# Reading a nanobody interface on a nucleotidyltransferase domain protein

The starting design is a 116-residue nanobody modelled against a largely helical surface of a nucleotidyltransferase domain-containing protein from Thermoprotei. Every structure and binding outcome here is computed, and nothing was measured.

Target sequence: MYSAFKYYSKPKGEVVSKLEKALRHEKNILLAIVFGSFVEFNKYRDIDLAVYTLRKDLGYLAKLSAKLELELGIPVDVVPIDEAPVTLRYKILTKGTVILERAEGIFEALLSQTLDELYILEHS

Starting nanobody: EVQLVESGGGLVQAGGSLRLFCAASGFILGNNLAAWLRQAPGKRREWVALILHNGRLLYADSVKDRFTISRDNAKNTVSLQMNSLKPEDTAIYFCAREIEEPRFLWGQGTQVTVSS

In silico complex, binder last:
Amino acid sequence: MYSAFKYYSKPKGEVVSKLEKALRHEKNILLAIVFGSFVEFNKYRDIDLAVYTLRKDLGYLAKLSAKLELELGIPVDVVPIDEAPVTLRYKILTKGTVILERAEGIFEALLSQTLDELYILEHS
Amino acid sequence: EVQLVESGGGLVQAGGSLRLFCAASGFILGNNLAAWLRQAPGKRREWVALILHNGRLLYADSVKDRFTISRDNAKNTVSLQMNSLKPEDTAIYFCAREIEEPRFLWGQGTQVTVSS
């Protein structure tokens, strides 16, 4: 039963470097953040990648996911940050690892908006 | 029961400095997100400074290079060093700390008044 798993454990610095390199060629991606099990644990089954992009159609994101998986050999789930539920957006922005940031202020704006939403929810 | 208590506020002349402190009672919050917000009379509450779980610091443009947020995990406190204060910095300053994602514990606030 040992081989029914599909955990990956090595080495995160190398994986992050490959991700950043691949994403440099994606001119539509302004912010990229890895989160989930890749960040939280020593072993991971996939890479959760949150992106803020100029192009959000499902075709583009699916092609990006497939391209990254091919290049890394690890499944990559791509999530558009600004379309994620507020609680997931909060987790991504506060506990994820930023691997690409093309423009100053985008991260701060997304985080500020997310915190404002959480404040309103807590006080409603 | 559990609360955050701000201190260090007061009246200061423009150009002066103040250091605010935020202490959590009965809780050890460690590297949990810490933030300072402020609300001036007649204005919306705004985020001033944050320190994330990984130590990343963020500041509002209006306070950048003048304010410094820091976290002392051993004392379970967060502080805000405010330098080169301006009348526009007059506000009630609030501390916020994440206690359990995504819930926050909010302080009652401390008044900062900057006179010209």
């Amino acid at each position: 039963m040992y081989s029914a798993f599909k955990y990956y454990s090595k080495p995160k610095g190398e994986v992050v470097s490959k991700l950043e390199k691949a994403l440099r060629h994606e001119k539509n991606i302004l912010l990229a953040i890895v989160f989930g099990s890749f960040v939280e644990f020593n072993k991971y089954r996939d890479i959760d990648l949150a992106v803020y992009t100029l192009r959000k159609d499902l075709g583009y994101l699916a092609k990006l996911s497939a391209k990254l998986e091919l290049e890394l050999g690890i499944p990559v789930d791509v999530v558009p940050i600004d379309e994620a539920p507020v609680t997931l957006r909060y987790k991504i922005l506060t506990k994820g690892t930023v691997i690409l940031e093309r423009a100053e202020g985008i991260f701060e704006a997304l985080l500020s908006q997310t915190l404002d939403e959480l404040y309103i929810l807590e006080h409603s | 029961e559990v609360q955050l208590v701000e201190s260090g506020g007061g009246l200061v002349q423009a150009g002066g400095s103040l250091r605010l402190f935020c202490a959590a009672s009965g809780f050890i919050l460690g590297n949990n997100l810490a933030a300072w917000l402020r609300q001036a009379p007649g204005k919306r509450r705004e985020w001033v400074a944050l320190i994330l779980h990984n130590g990343r610091l963020l500041y509002a443009d209006s306070v950048k290079d003048r304010f410094t947020i820091s976290r002392d995990n051993a004392k379970n406190t967060v502080s805000l060093q405010m330098n080169s204060l301006k009348p526009e910095d007059t506000a009630i300053y609030f501390c916020a700390r994440e206690i359990e994602e995504p819930r926050f514990l909010w302080g009652q606030g401390t008044q900062v008044t900057v006179s010209s």

Numbering is sequential along each chain, with no antibody scheme applied. In the nanobody's CDR2 loop, Leu50, Leu52 and Leu58 cover target Phe107, Glu108 and Leu115, His53 rests on target Lys95, and Arg56 forms a salt bridge with target Glu101.

From CDR3, Glu98, Glu101, Pro102 and Phe104 surround target Tyr90, and both glutamates pair with target Lys95. Leu33 of CDR1 touches target Thr94, while framework Arg45 and Trp106 meet target Tyr119.

All mutations are in the nanobody. Each variant is built on and compared with the current lead, initially the starting design.

## 1. His53Asp and Arg56Tyr

Q: How does predicted affinity change with His53Asp and Arg56Tyr?

A: It falls. His53 lay against target Lys95, and Arg56 paired with target Glu101 while touching Phe107. The variant has no reliable pose. Tyrosine cannot replace that salt bridge, a plausible cost, though either mutation could be responsible.

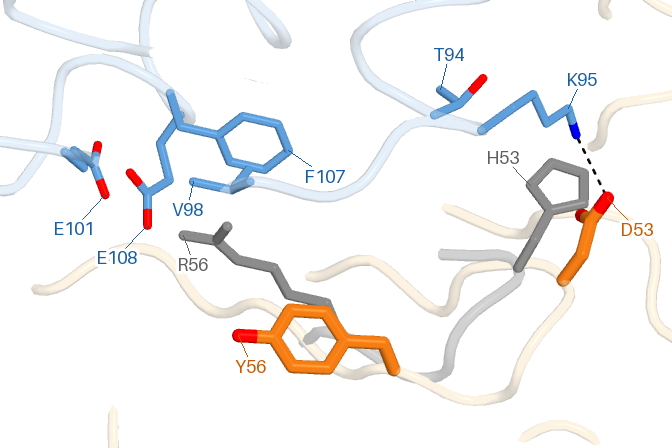
His53Asp and Arg56Tyr near target Lys95, Glu101 and Phe107, with old side chains gray, new ones orange and target residues blue. Throughout, dashed lines are the polar contacts of just the one model drawn; the discussion ignores those that don't recur across predictions.

## 2. Leu50Ile and Leu52Ser

Q: Do Leu50Ile and Leu52Ser reduce predicted affinity?

A: Yes, they reduce it. The leucines covered target Leu115 and Phe107, respectively, and the variant's placement is uncertain. Isoleucine branches closer to the backbone and serine is small and polar, so together they may cover this oily patch poorly.

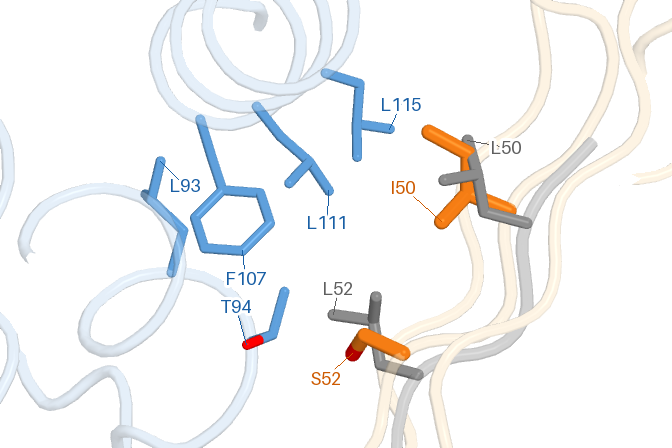
Leu50Ile and Leu52Ser with target Phe107, Leu111 and Leu115.

## 3. Glu101Arg, Pro102Phe and Phe104Met

Q: Are Glu101Arg, Pro102Phe and Phe104Met predicted to favour binding?

A: No, they are strongly unfavourable. All three original residues touched target Tyr90, and no dependable pose emerges. Arginine puts a positive charge where glutamate paired with target Lys95, but the two packing changes could matter as much.

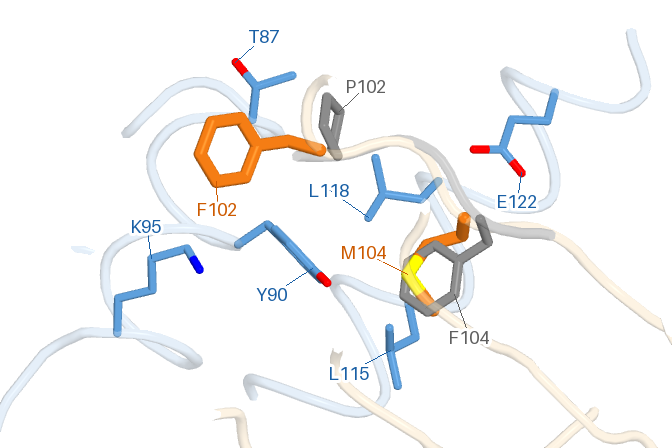
Pro102Phe and Phe104Met with target Tyr90, Leu115 and Leu118.

## 4. His53Pro

Q: True or false: with His53Pro, the nanobody is predicted to bind less well than the current lead.

A: False; predicted binding is far better. Proline rests on target Lys95 as histidine did, while nanobody Leu52 gains target Leu111 and Arg56 adds a salt bridge to target Glu108. Proline restricts the backbone and may hold CDR2 in a shape that suits its neighbours. This variant becomes the current lead.

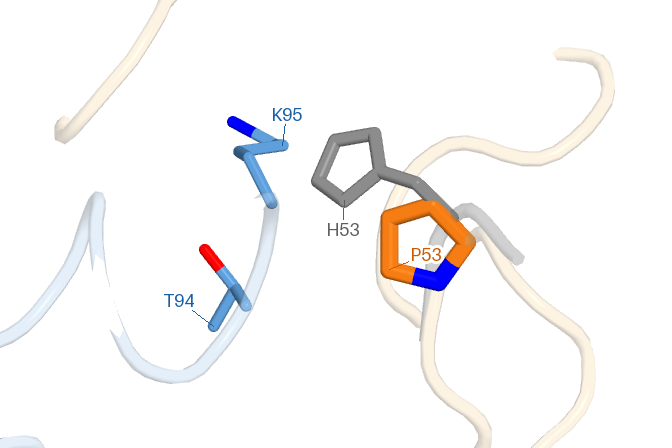
His53Pro beside target Thr94 and Lys95.

## 5. Leu33Lys, Leu50Pro and Leu52Phe

Q: What happens to predicted affinity with Leu33Lys, Leu50Pro and Leu52Phe?

A: It falls steeply. These leucines touched target Thr94, Phe107, Leu111 and Leu115, and the variant cannot be placed with confidence. A new charge, a proline that may distort the backbone and a bulkier ring are all possible causes.

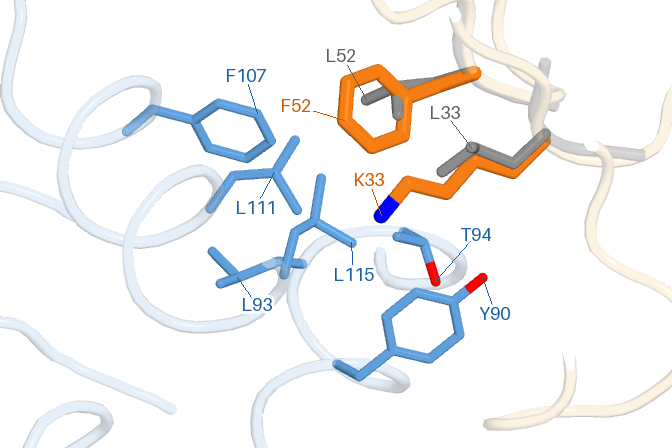
Leu33Lys and Leu52Phe, laid onto the earlier design's pose, near target Thr94, Phe107 and Leu111.

## 6. Pro53His, Glu100Ser and Arg103Lys

Q: Do Pro53His, Glu100Ser and Arg103Lys lower predicted affinity?

A: Yes, greatly. Histidine still meets target Lys95, position 100 stays without a lasting contact, and Lys103 only grazes target Glu122. Nanobody Leu50 and Lys64 even gain contacts. Losing proline is the likeliest cause, given variant 4, though it is not isolated here.

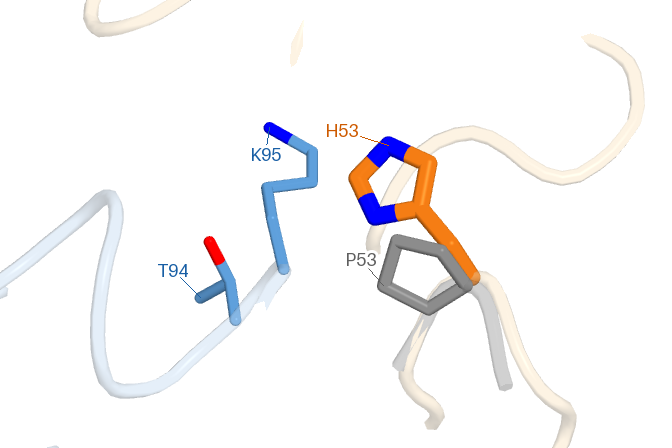
Pro53His next to target Thr94 and Lys95.

## 7. Leu33Gln

Q: Is Leu33Gln a favourable change for predicted binding?

A: No, it is highly unfavourable. Leucine sat against target Thr94, and with glutamine no trustworthy pose remains. A long polar side chain may fit badly here, perhaps because its amide finds no hydrogen-bond partner.

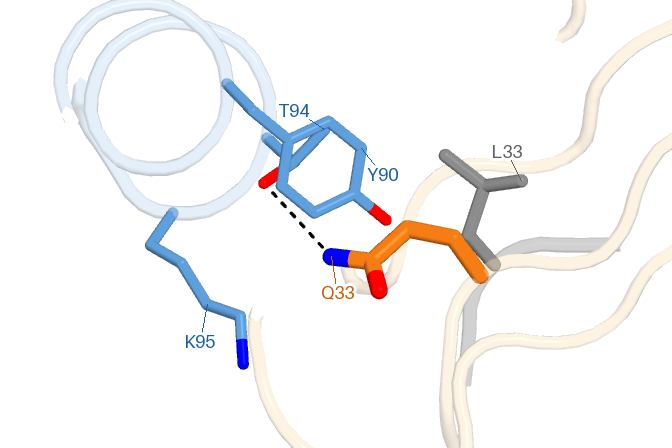
Leu33Gln with target Tyr90, Thr94 and Lys95.

## 8. Leu33Thr and Glu101Asp

Q: True or false: Leu33Thr and Glu101Asp weaken predicted binding.

A: False; they strengthen it. Thr33 only brushes target Tyr90 and Thr94, while nanobody Leu52 now also reaches Thr94. Asp101 gives up target Lys91 but keeps the Tyr90 contact and Lys95 salt bridge. Shorter side chains may let the loops settle more comfortably, though neither can be credited alone. Both enter the current lead.

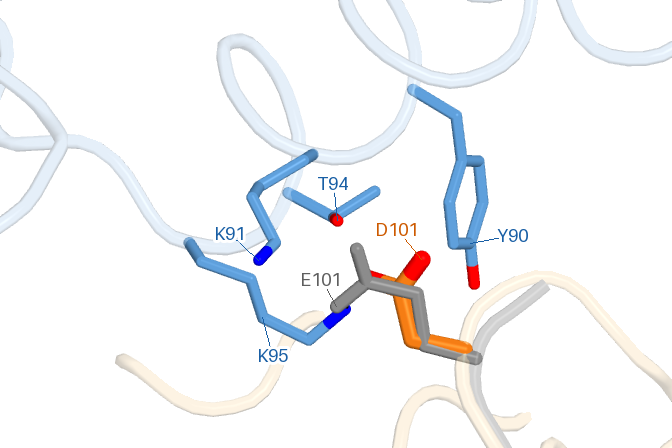
Glu101Asp among target Tyr90, Lys91 and Lys95.

## 9. Ile28Asn, Leu29Phe and Arg103Lys

Q: Describe the change in predicted affinity from Ile28Asn, Leu29Phe and Arg103Lys.

A: Predicted affinity rises. Positions 28 and 29 have no persistent target contact before or after, and Lys103 skims target Glu122 as arginine did. The contacts do not explain the gain. All three mutations join the current lead.

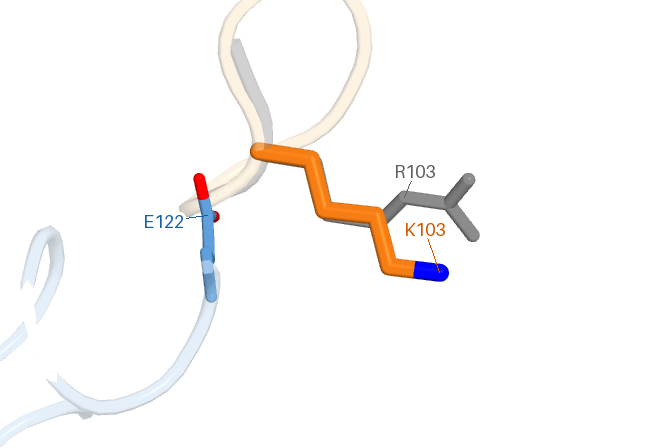
Arg103Lys near target Glu122.

## 10. Pro53Thr and Glu98Val

Q: Do Pro53Thr and Glu98Val reduce the modelled affinity?

A: Yes, sharply. Pro53 lay on target Lys95, while Glu98 paired with that lysine and hydrogen-bonded to target Tyr90. The new pose is unreliable. Valine can make neither polar interaction and threonine lacks proline's rigidity, so both may contribute.

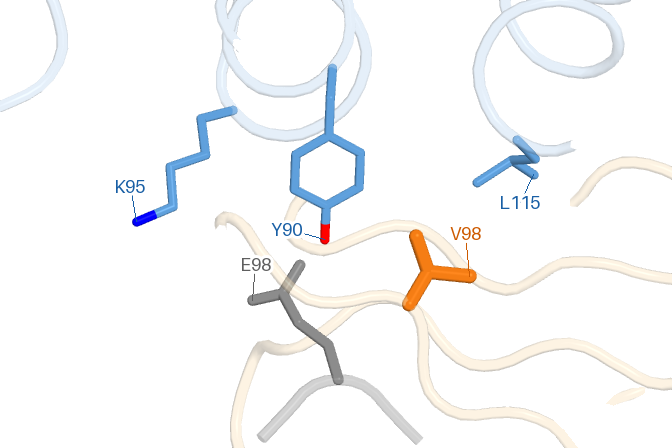
Glu98Val with target Tyr90 and Lys95.

## 11. Leu52Ser and Pro102Tyr

Q: Would Leu52Ser and Pro102Tyr be expected to help binding?

A: No, they are predicted to harm it considerably. Ser52 keeps target Thr94 but loses Phe107 and Leu111. Tyr102 retains proline's contacts with target Tyr90 and Leu118 and adds Thr87. Elsewhere, nanobody Leu58 leaves target Phe107 and Glu98 loses its salt bridge. New hydrogen bonds from nanobody Thr33 and Asn54 apparently cannot compensate.

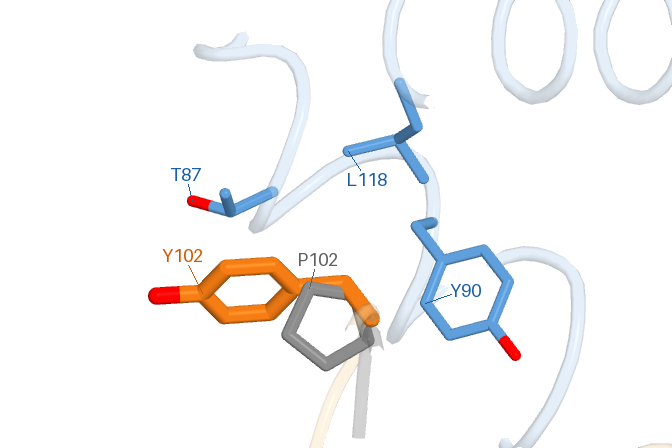
Pro102Tyr against target Thr87, Tyr90 and Leu118.

## 12. Phe104Tyr

Q: True or false: with Phe104Tyr, predicted binding is weaker than the current lead's.

A: True, it is much weaker. Phenylalanine touched both target Tyr90 and Leu115. Tyrosine keeps Tyr90 and hydrogen-bonds to it, but loses Leu115. The added hydroxyl may shift the ring, trading useful nonpolar packing for a less valuable polar bond.

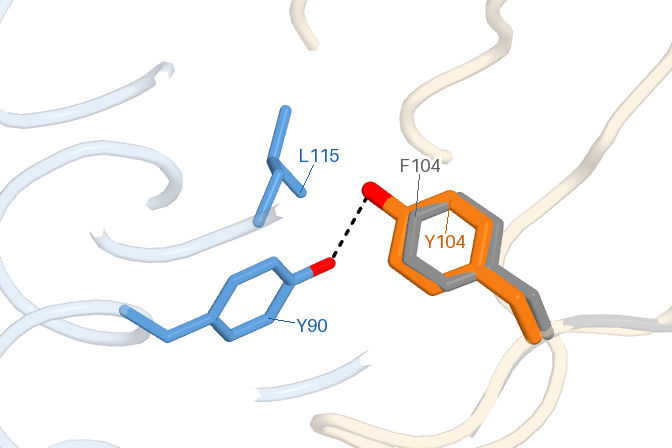
Phe104Tyr with target Tyr90 and Leu115.

## 13. Leu58Ile and Pro102Asn

Q: How does predicted affinity respond to Leu58Ile and Pro102Asn?

A: It drops heavily. Ile58 keeps target Phe107 and Glu108 but misses Leu111, while Asn102 adds target Thr87 to proline's contacts. Nanobody Lys64 gains a salt bridge, but Pro53 leaves target Lys95 and Asp101 leaves target Tyr90. Altered branching or a looser CDR3 could be responsible.

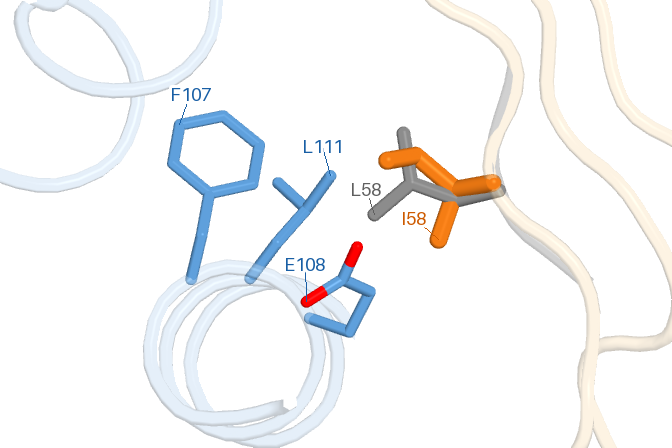
Leu58Ile beside target Phe107, Glu108 and Leu111.

## 14. Asn54Arg and Asp101Tyr

Q: Do Asn54Arg and Asp101Tyr reduce predicted affinity?

A: Yes, by a wide margin. Asn54 scarcely reached target Gly96, whereas arginine hydrogen-bonds to the backbone there and at Lys95. Tyr101 bonds to target Thr87's backbone and lies against Tyr90, Lys91 and Lys95. However, aspartate's salt bridge to Lys95 is gone, as is the contact from nanobody Pro53. The lost charge pair may outweigh the additions.

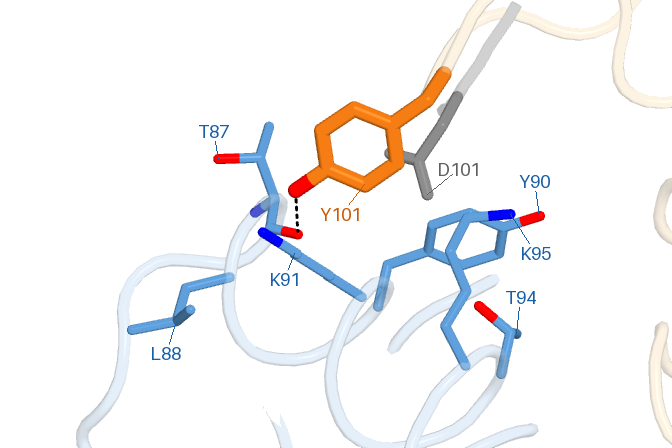
Asp101Tyr with target Thr87, Tyr90, Lys91 and Lys95.

## 15. Glu100Arg

Q: Is Glu100Arg favourable for predicted binding?

A: No, it is very unfavourable. Glutamate had no stable target contact, while arginine reaches target Tyr90 and Leu118. Meanwhile, nanobody Leu58 loses target Phe107 and Phe104 loses target Leu115. The new contacts seem to nudge the nanobody off its hydrophobic footing.

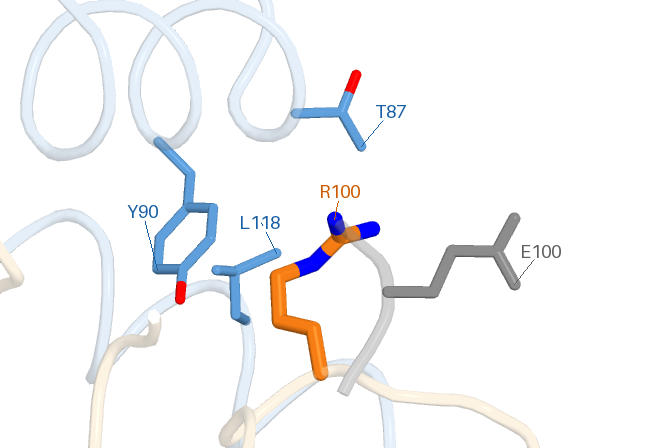
Glu100Arg near target Tyr90 and Leu118, with the old binder laid onto the new pose.

## 16. Leu50Met, Lys103Tyr and Phe104Trp

Q: True or false: Leu50Met, Lys103Tyr and Phe104Trp leave predicted binding weaker.

A: True, far weaker. Leu50 and Phe104 both touched target Leu115, and Lys103 lay at the edge of target Glu122. No convincing pose results. Tryptophan may be too large for phenylalanine's space, but the three effects cannot be separated.

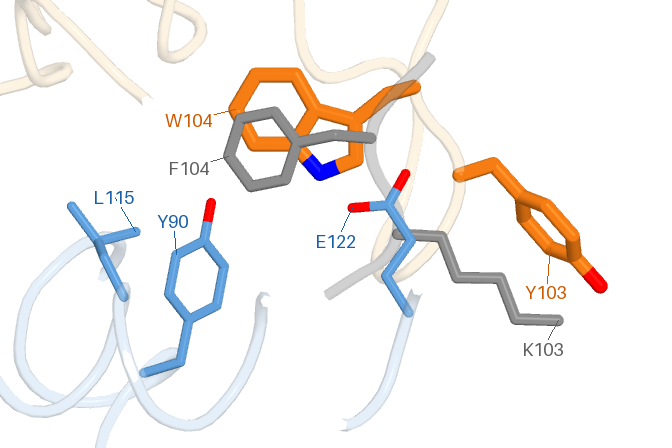
Lys103Tyr and Phe104Trp with target Tyr90, Leu115 and Glu122.

## What this target wants from a binder

The best design is variant 9, which has a confidently modelled interface and is predicted to bind far better than the start. It carries Ile28Asn, Leu29Phe, Leu33Thr, His53Pro, Glu101Asp and Arg103Lys.

Final nanobody: EVQLVESGGGLVQAGGSLRLFCAASGFNFGNNTAAWLRQAPGKRREWVALILPNGRLLYADSVKDRFTISRDNAKNTVSLQMNSLKPEDTAIYFCAREIEDPKFLWGQGTQVTVSS

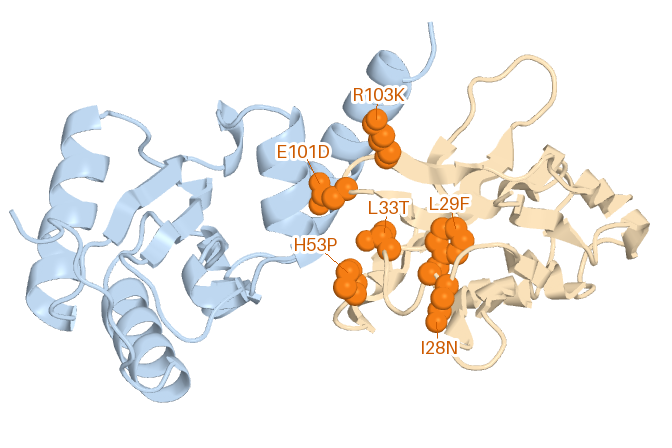
The whole final complex, with the target pale blue, the nanobody pale orange and side chains that differ from the start as orange spheres.

The predictions favour hydrophobic cover over target Phe107, Leu111 and Leu115, supplied by nanobody Leu50, Leu52, Leu58 and Phe104, with framework Trp47 alongside. They also favour matched charges: nanobody Glu98 and Asp101 against target Lys95, and Arg56 against target Glu101 and Glu108. Nanobody Pro102 fits against target Tyr90 and Leu118, while Arg45 and Trp106 rest on target Tyr119.

Single mutations give the firmest evidence. They favour proline over histidine at nanobody position 53, and warn against glutamine at 33, arginine at 100 and tyrosine at 104. Combined mutations suggest, less certainly, that a compact threonine suits position 33 and that the CDR2 leucines, Pro102 and the charged residues above should stay. Above all, the predictions discourage gaining a contact at the expense of existing hydrophobic packing or a salt bridge to target Lys95.